Changing a nanobody against a DUF6966 protein

A glutamine, whose amide can both give and accept hydrogen bonds, projects from a helix at this site on a DUF6966 domain-containing protein from Gammaproteobacteria. The binder is a nanobody with three binding loops, CDR1 to CDR3. Every structure and binding effect here is computed, and none is measured.

Target sequence: MKTLIQLLMTCEALLRSVGETFWADKIQAVLKRGGNSLDLYLLEEILSWYGGMGSFNDLMISEYNDHLVEGKDEEKLNNDLNRLRNEIYQEAVRLKRA

Starting nanobody: QVQLQESGGGLVQAGGSLRLSCKASGIILEDFVNTWYRQAPGKERELVALIYDEVTKYTVDSVKGRFTISRDNVQNTVYLEMNNLKPEDTAVYYCNAYDLDSSGDYWGQGTQVTVSS

Co-folded model of the target and the binder:
């Protein structure tokens, strides 16, 4: 069973590896405040990332977004990001309604 | 059949070092996100470090600078090198392999690390 913490840490590492520091830092801030568990306030913050223009949901890994993709499989990275993003959302919703 | 087998745990004095190994069979670790967890008596299991690929790694703040995760894809083994060990690092350490593409989530049985003061 995948945990929300594991998903967030994986996503932070992936984004930081390609120079996406804005979203990597937002994830890191939640992880530091939450420690080993995430309360309702932090879950609502995570869910707030998925709305509006320029949201986490709009993020794409691309050299045209100044990402460091040299020597990397851009399609695989974006597929993995998409899966992580979806699972983070679903798990945050599940934990909020638990 | 998938098997993850941890080794390298033991009793060590504070300030000492250990290197944990997790050898996999039945899966190719390179295709997975590999994670080390630990669980101290009476505490919840907590993530310590993870590796997405050779250059994409995460280490939690409490062990940052002391612990290093790495993977040898030829040996199909993930490692946790632990330096400057402290009594609070005492725990059972678990290896995990997690597949982003499926529900594959595999765990080893754990290896005990005991750090005496």
């Amino acid at each position: 069973m995948k945990t929300l913490i594991q998903l967030l840490m994986t996503c932070e590492a992936l984004l930081r590896s390609v120079g996406e520091t804005f979203w990597a830092d937002k994830i890191q801030a939640v992880l530091k405040r939450g420690g080993n568990s995430l309360d309702l306030y932090l879950l609502e913050e995570i869910l707030s990332w998925y709305g509006g223009m320029g949201s986490f949901n709009d993020l794409m890994i691309s050299e045209y977004n100044d990402h460091l993709v040299e020597g990397k499989d851009e399609e695989k990275l974006n597929n993995d990001l998409n899966r992580l993003r979806n699972e983070i959302y679903q798990e945050a919703v599940r934990l909020k309604r638990a | 059949q998938v098997q993850l087998q941890e080794s390298g745990g033991g009793l060590v004095q504070a300030g000492g070092s250990l290197r944990l190994s997790c050898k996999a069979s039945g899966i190719i670790l390179e295709d997975f996100v590999n994670t080390w967890y630990r669980q101290a008596p009476g505490k919840e299991r907590e993530l310590v470090a993870l590796i997405y690929d050779e250059v994409t790694k995460y280490t939690v703040d409490s062990v940052k600078g002391r612990f290093t995760i790495s993977r040898d894809n030829v040996q199909n083994t993930v490692y946790l090198e632990m330096n400057n060990l402290k009594p609070e690092d005492t725990a059972v350490y678990y290896c995990n392999a997690y597949d982003l593409d499926s529900s594959g989530d595999y765990w080893g049985q754990g290896t005990q690390v005991t750090v005496s003061s």

Residues are numbered sequentially along each chain, without an antibody scheme. Changes are always in the binder, and each candidate is made from the running best, initially the starting nanobody.

1. For predicted binding, is Thr35Leu + Leu50Ser + Tyr52Thr an upgrade or a downgrade? A large downgrade, with no reliable pose. CDR1's Thr35 gives up its hydrogen bond to target Gln6. In CDR2, smaller side chains replace Leu50, which rests on target Met9 and Thr10, and Tyr52, which covers target Leu14, Leu77 and Asp80. Any of these could matter.

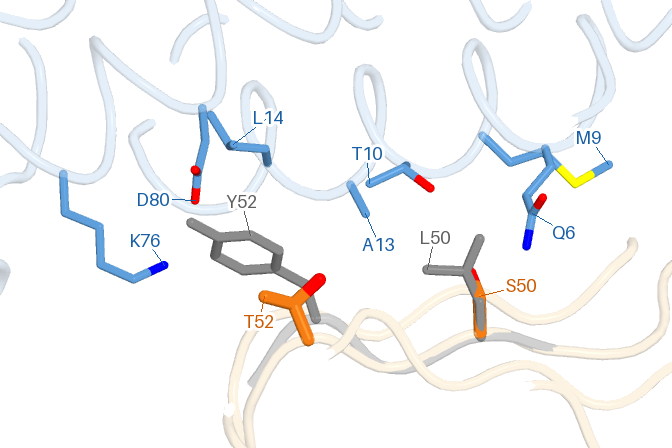
Tyr52Thr + Leu50Ser on the earlier pose near target Met9, Thr10, Leu14 and Asp80, with old side chains gray, new ones orange and target residues blue. In every panel, a dashed line is a polar contact in that particular model; a bond that most other predictions lack is treated as absent in the text.

2. Which way does predicted binding move with Asn34Val + Glu54Pro + Asp105Gly? It stays about level. Binder positions 34 and 54 have no lasting contact before or after. Gly105 in CDR3 drops the aspartate's hydrogen bond to the backbone of target Met1, which seems dispensable.

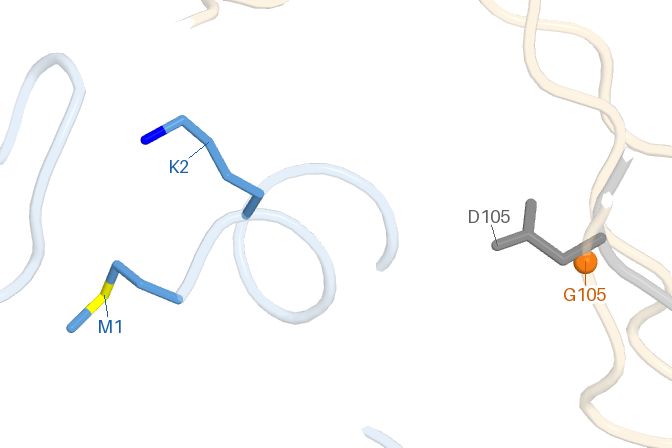
Asp105Gly beside target Met1 and Lys2.

3. True or false: with Leu100Trp + Ser102Phe, modelled binding falls below the running best? True. CDR3's Trp100 adds target Arg83 and Glu87 to the leucine's Asp80 and Leu84, but Phe102 loses a backbone hydrogen bond to target Lys2. Contacts in the other loops also lapse, perhaps disturbed by the added bulk.

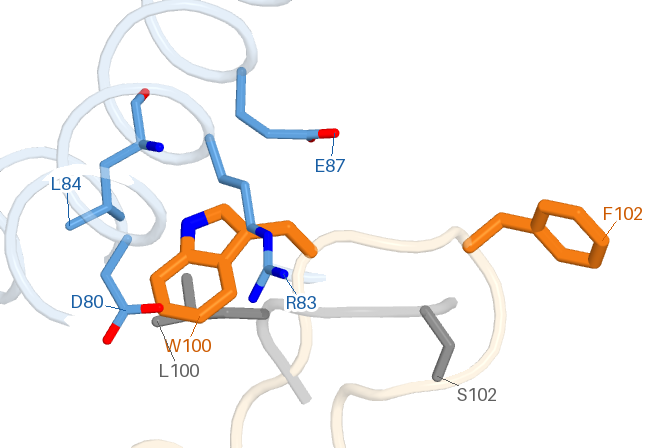
Leu100Trp + Ser102Phe with target Asp80, Arg83, Leu84 and Glu87.

4. Would Tyr52Gly + Lys57Arg + Ser102Ile be expected to give a firmer hold? No, a far weaker one, without a dependable pose. Binder Lys57 only grazes target Ala13, and Ser102 bonds through its backbone. The likelier loss is Tyr52's packing and its hydrogen bonds to target Lys76 and Asp80.

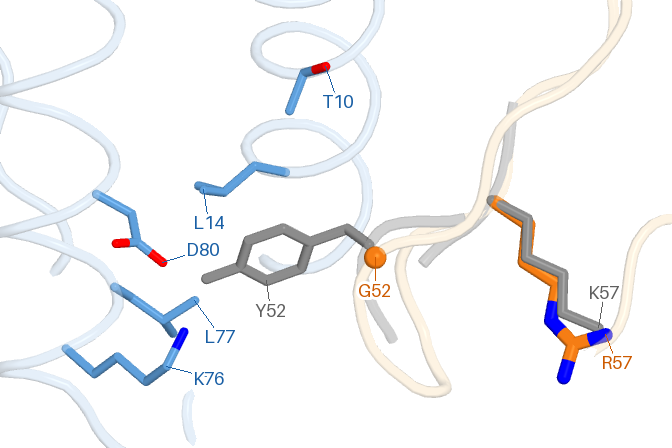
Tyr52Gly + Lys57Arg on the earlier pose, near target Leu14, Lys76 and Asp80.

5. Is Val55Pro + Tyr58His + Tyr98Arg + Leu100Ile a predicted upgrade or downgrade? A downgrade. CDR2's His58 hydrogen-bonds to target Glu12 and CDR3's Arg98 forms a salt bridge with Glu87, but they leave target Leu31 and Leu7, respectively. Binder Ile100 keeps only target Leu84, and Pro55 has no steady contact. The polar gains may not repay the lost packing.

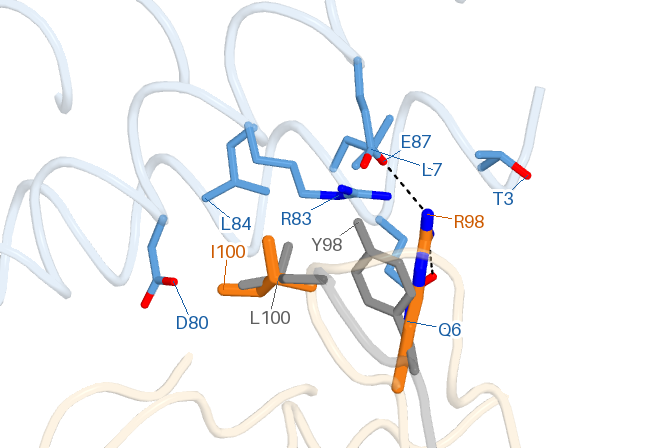
Tyr98Arg + Leu100Ile with target Gln6, Leu7, Leu84 and Glu87.

6. Where does computed binding go with Thr35His + Lys57Ser + Tyr98Asn + Asp105Thr? Far down, and the pose is uncertain. Binder Thr35 and Tyr98 both meet target Gln6 in the running best. Histidine may crowd it, while asparagine is probably too short to replace the ring's contacts with target Leu7 and Glu87.

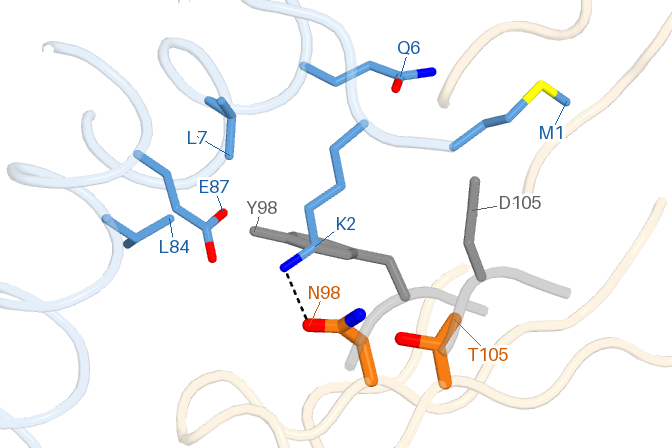
Tyr98Asn + Asp105Thr near target Met1, Gln6, Leu7 and Glu87.

7. True or false: Tyr52Arg + Lys57Arg + Tyr58Ser + Asn96Lys lowers predicted binding? True, greatly, leaving no trustworthy pose. Two packing rings disappear from CDR2, and a long, charged lysine replaces CDR3's Asn96, a hydrogen-bond partner of target Gln6. Their effects cannot be separated.

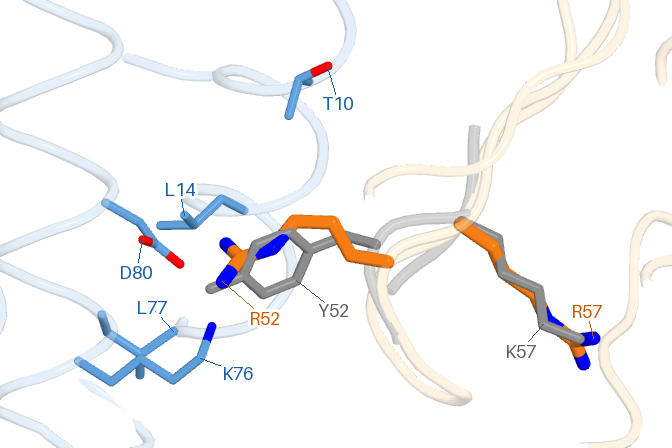
Tyr52Arg + Lys57Arg on the earlier pose, near target Leu14, Lys76 and Asp80.

8. Would the modelled grip tighten with Leu50Thr + Tyr58Arg + Asn96Ile? No, it loosens greatly, and no clear pose emerges. Both binder positions 50 and 58 become more polar beside the greasy target Met9, while Ile96's side chain cannot hydrogen-bond to target Gln6. Both look like chemical mismatches.

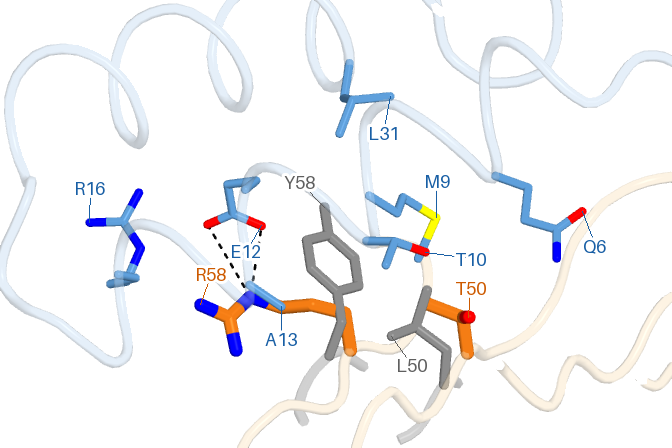
Tyr58Arg + Leu50Thr near target Met9, Thr10 and Glu12.

9. Does Val55Tyr + Tyr58Ile + Tyr98Phe upgrade or downgrade predicted binding? It upgrades it, and this candidate becomes the running best. Binder Ile58 keeps target Met9 and Glu12 and trades Leu31 for Ala13. Binder Phe98 lacks the hydroxyl that bonded to target Glu87, and Tyr55 makes no stable contact. Framework Tyr37 replaces Thr35 in bonding to target Gln6, and binder Tyr52 gains target Ala13 and Ser17. The benefit may lie in this resettling.

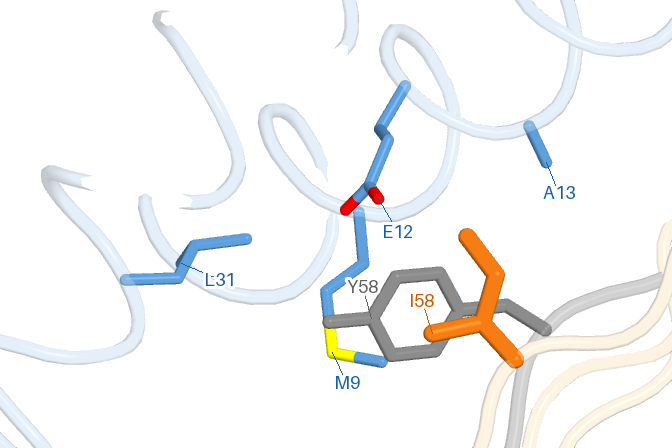
Tyr58Ile with target Met9, Glu12, Ala13 and Leu31.

10. In which direction does Phe98Tyr + Leu100Trp take computed binding? Steeply downward. Binder Tyr98 lies against target Gln6 and Trp100 reaches target Thr10, but the pose shifts. Binder Tyr52 leaves target Ala13 and Leu14, and Tyr37 loses its hydrogen bond. Tryptophan may again be too bulky.

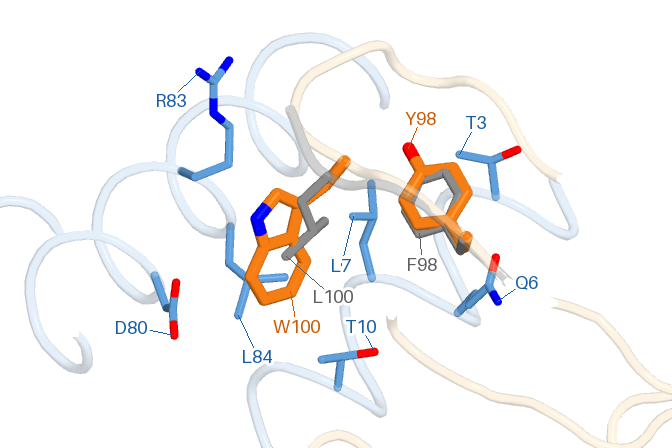
Leu100Trp + Phe98Tyr near target Gln6, Thr10 and Leu84, with the old binder laid onto the new pose.

11. True or false: Tyr52Trp + Phe98Tyr + Asp105Asn is predicted to bind less well than the running best? True. Binder Trp52 keeps target Leu14 but swaps Ala13 and Ser17 for Thr10, Asp80 and Leu84. Binder Tyr98 and Asn105 gain hydrogen bonds to target Thr10 and Met1. Losing Ile58's packing on target Met9 and Tyr37's bond to target Gln6 may outweigh these.

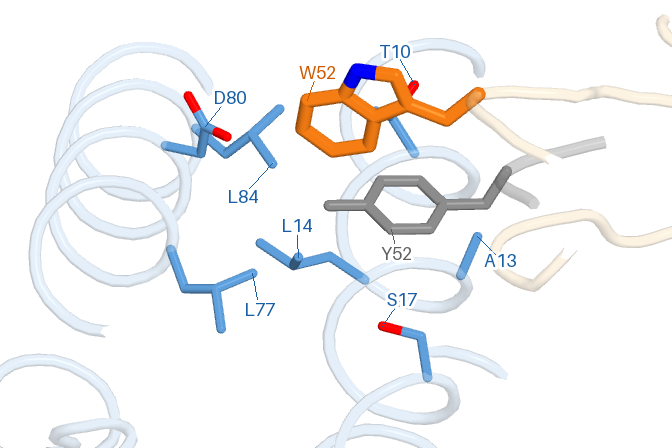
Tyr52Trp with target Thr10, Leu14, Asp80 and Leu84.

12. Would the binder be expected to hold more firmly with Thr35Ile + Tyr52Gly + Ile58Tyr + Phe98Tyr? No, far less firmly, with no credible pose. The two new tyrosines restore starting residues, so suspicion falls on Gly52, which has no side chain for target Leu14, and on the nonpolar Ile35 beside target Gln6.

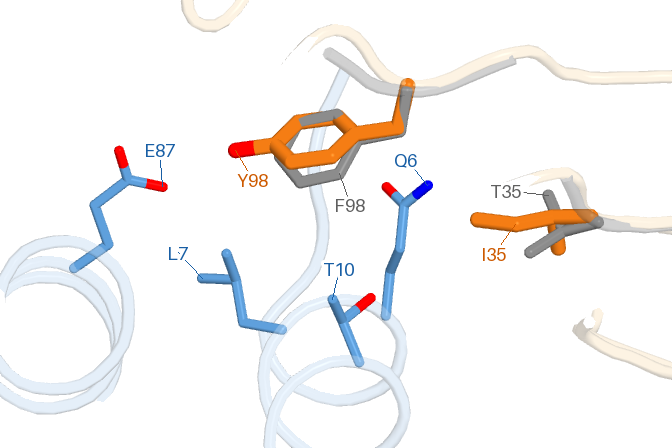
Phe98Tyr + Thr35Ile on the earlier pose, near target Gln6, Leu7 and Thr10.

13. Upgrade or downgrade: what is predicted for Thr35Tyr + Leu50Thr + Ile58Thr? A severe downgrade, with the pose unresolved. Threonines offer less hydrocarbon to target Met9 than binder Leu50 and Ile58 do, and a ring at binder position 35 may not fit beside target Gln6.

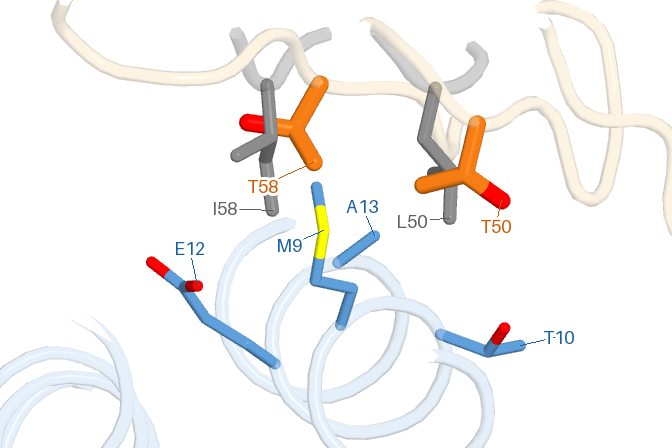
Ile58Thr + Leu50Thr near target Met9, Thr10, Glu12 and Ala13.

14. How does modelled binding move with Val33Thr + Asp53Glu + Ile58Asp + Asp105Asn? Sharply down, and no pose is convincing. Binder Asp58 would put a negative charge by target Met9 and Glu12, a plausible cause. CDR1's Val33, which sits on target Thr10, also turns polar, while the other two changes affect only glancing contacts.

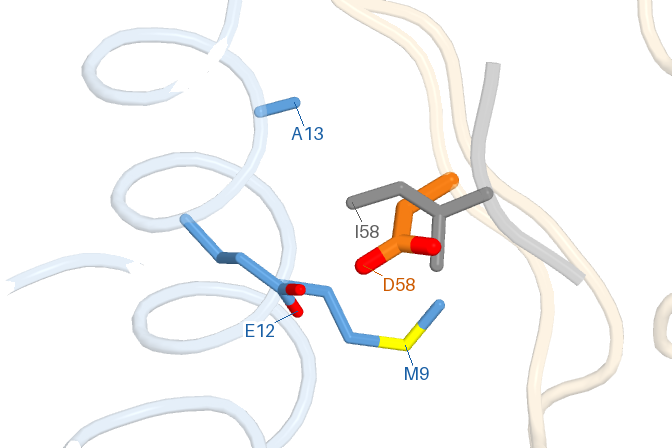
Ile58Asp near target Met9, Glu12 and Ala13.

15. True or false: Leu50Asn + Ile58Met + Phe98Ala + Asp105His weakens predicted binding? True, by a wide margin, and the binder cannot be placed reliably. Binder Met58 stays hydrophobic, but Asn50 brings an amide to the patch at target Met9, and Ala98 offers little to target Gln6 and Thr10. Lost packing is a reasonable guess.

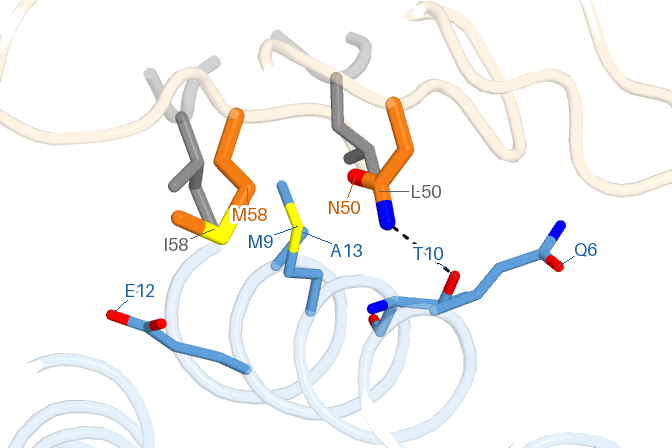
Ile58Met + Leu50Asn near target Met9, Thr10 and Ala13.

16. Would Thr56Glu + Phe98Gln + Ser103Lys strengthen the computed hold? No, it weakens greatly. CDR2's Glu56 leaves target Ala13 and lies against Arg16 without a salt bridge. Binder Gln98 gains a hydrogen bond to target Gln6, but Lys103 loses the serine's bond to target Glu87. Polar replacements may suit these positions poorly.

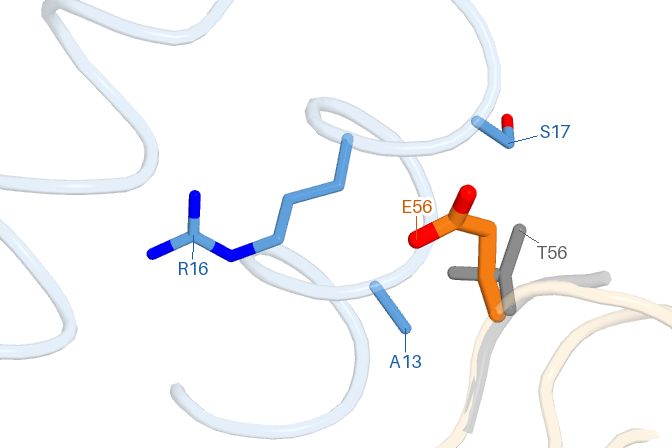
Thr56Glu with target Ala13, Arg16 and Ser17.

17. For predicted binding, is Thr56Val + Asp101Ser an upgrade or a downgrade? An upgrade, and both changes carry forward. Binder Val56 swaps a hydroxyl for a methyl, keeping target Ala13 and Ser17 and adding Arg16. CDR3's Ser101 removes a negative charge near target Asp80 and makes a backbone hydrogen bond with Arg83. Either could help.

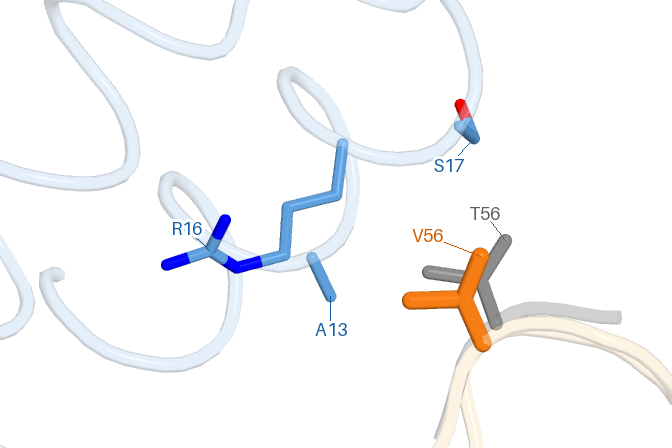
Thr56Val with target Ala13, Arg16 and Ser17.

18. Which way does computed binding go with Tyr52Leu + Ile58Tyr + Phe98Tyr + Ser102Thr? Upward, giving a new running best in a shifted pose. Binder Leu52 packs against target Thr10 and Asp80 in place of Ala13, Leu14 and Ser17, so a ring appears unnecessary there. Binder Tyr58 keeps target Met9 and Ala13, Tyr98 reaches target Leu7 and bonds to Glu87, and Thr102 has no lasting contact. Tyr98 also appears in several weaker candidates, so its value probably depends on its neighbors.

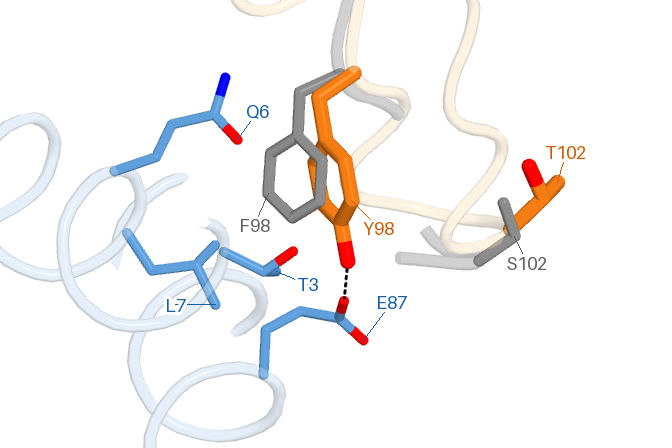
Phe98Tyr + Ser102Thr near target Thr3, Leu7 and Glu87, with the old binder laid onto the new pose.

19. True or false: with Val56Ala + Tyr98Leu + Ser101Asp, predicted binding drops? False; it improves, and all three changes are kept. Binder Ala56 retains target Ala13 and leaves Leu14, which binder Leu52 now covers. Binder Leu98 gives up the bond to target Glu87 but packs on Gln6 and Leu7. Binder Asp101 forms a salt bridge with target Arg83, as Asp105 does with target Lys2, and Tyr37 regains target Gln6. Aspartate at 101 thus seems to suit this pose.

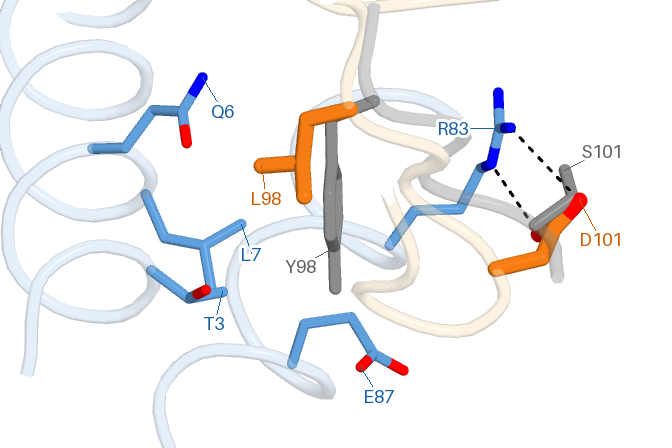
Tyr98Leu + Ser101Asp with target Gln6, Leu7, Arg83 and Glu87.

This candidate is the overall best, with a confidently modelled interface and far better predicted binding than the start. Its net changes are Tyr52Leu + Val55Tyr + Thr56Ala + Tyr98Leu + Ser102Thr.

Final nanobody: QVQLQESGGGLVQAGGSLRLSCKASGIILEDFVNTWYRQAPGKERELVALILDEYAKYTVDSVKGRFTISRDNVQNTVYLEMNNLKPEDTAVYYCNALDLDTSGDYWGQGTQVTVSS

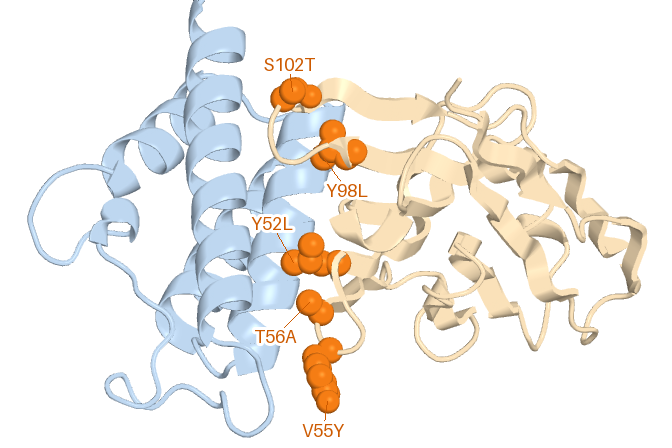
The final complex, with the target pale blue, the binder pale orange and side chains that differ from the start as orange spheres.

What does this target want from a binder? Since changes always come in groups, the answer is inferred. The predictions favor hydrogen-bond partners for target Gln6 at binder Thr35, Tyr37 and Asn96. They favor hydrophobic cover for target Met9, Thr10 and Leu14 from binder Val33, Leu47, Leu50, leucine or tyrosine at 52, and tyrosine or isoleucine at 58. Alanine or valine at binder position 56 suits target Ala13, while binder leucines at 98 and 100 suit target Leu7 and Leu84. At the rim, binder Asp101, Ser103 and Asp105 complement target Arg83, Glu87 and Lys2, though serine also serves at 101.

The predictions disfavor candidates with larger residues at binder position 35 or a replaced Asn96, polar residues at 50, glycine at 52, charge at 56 or 58, and tryptophan at 52 or 100.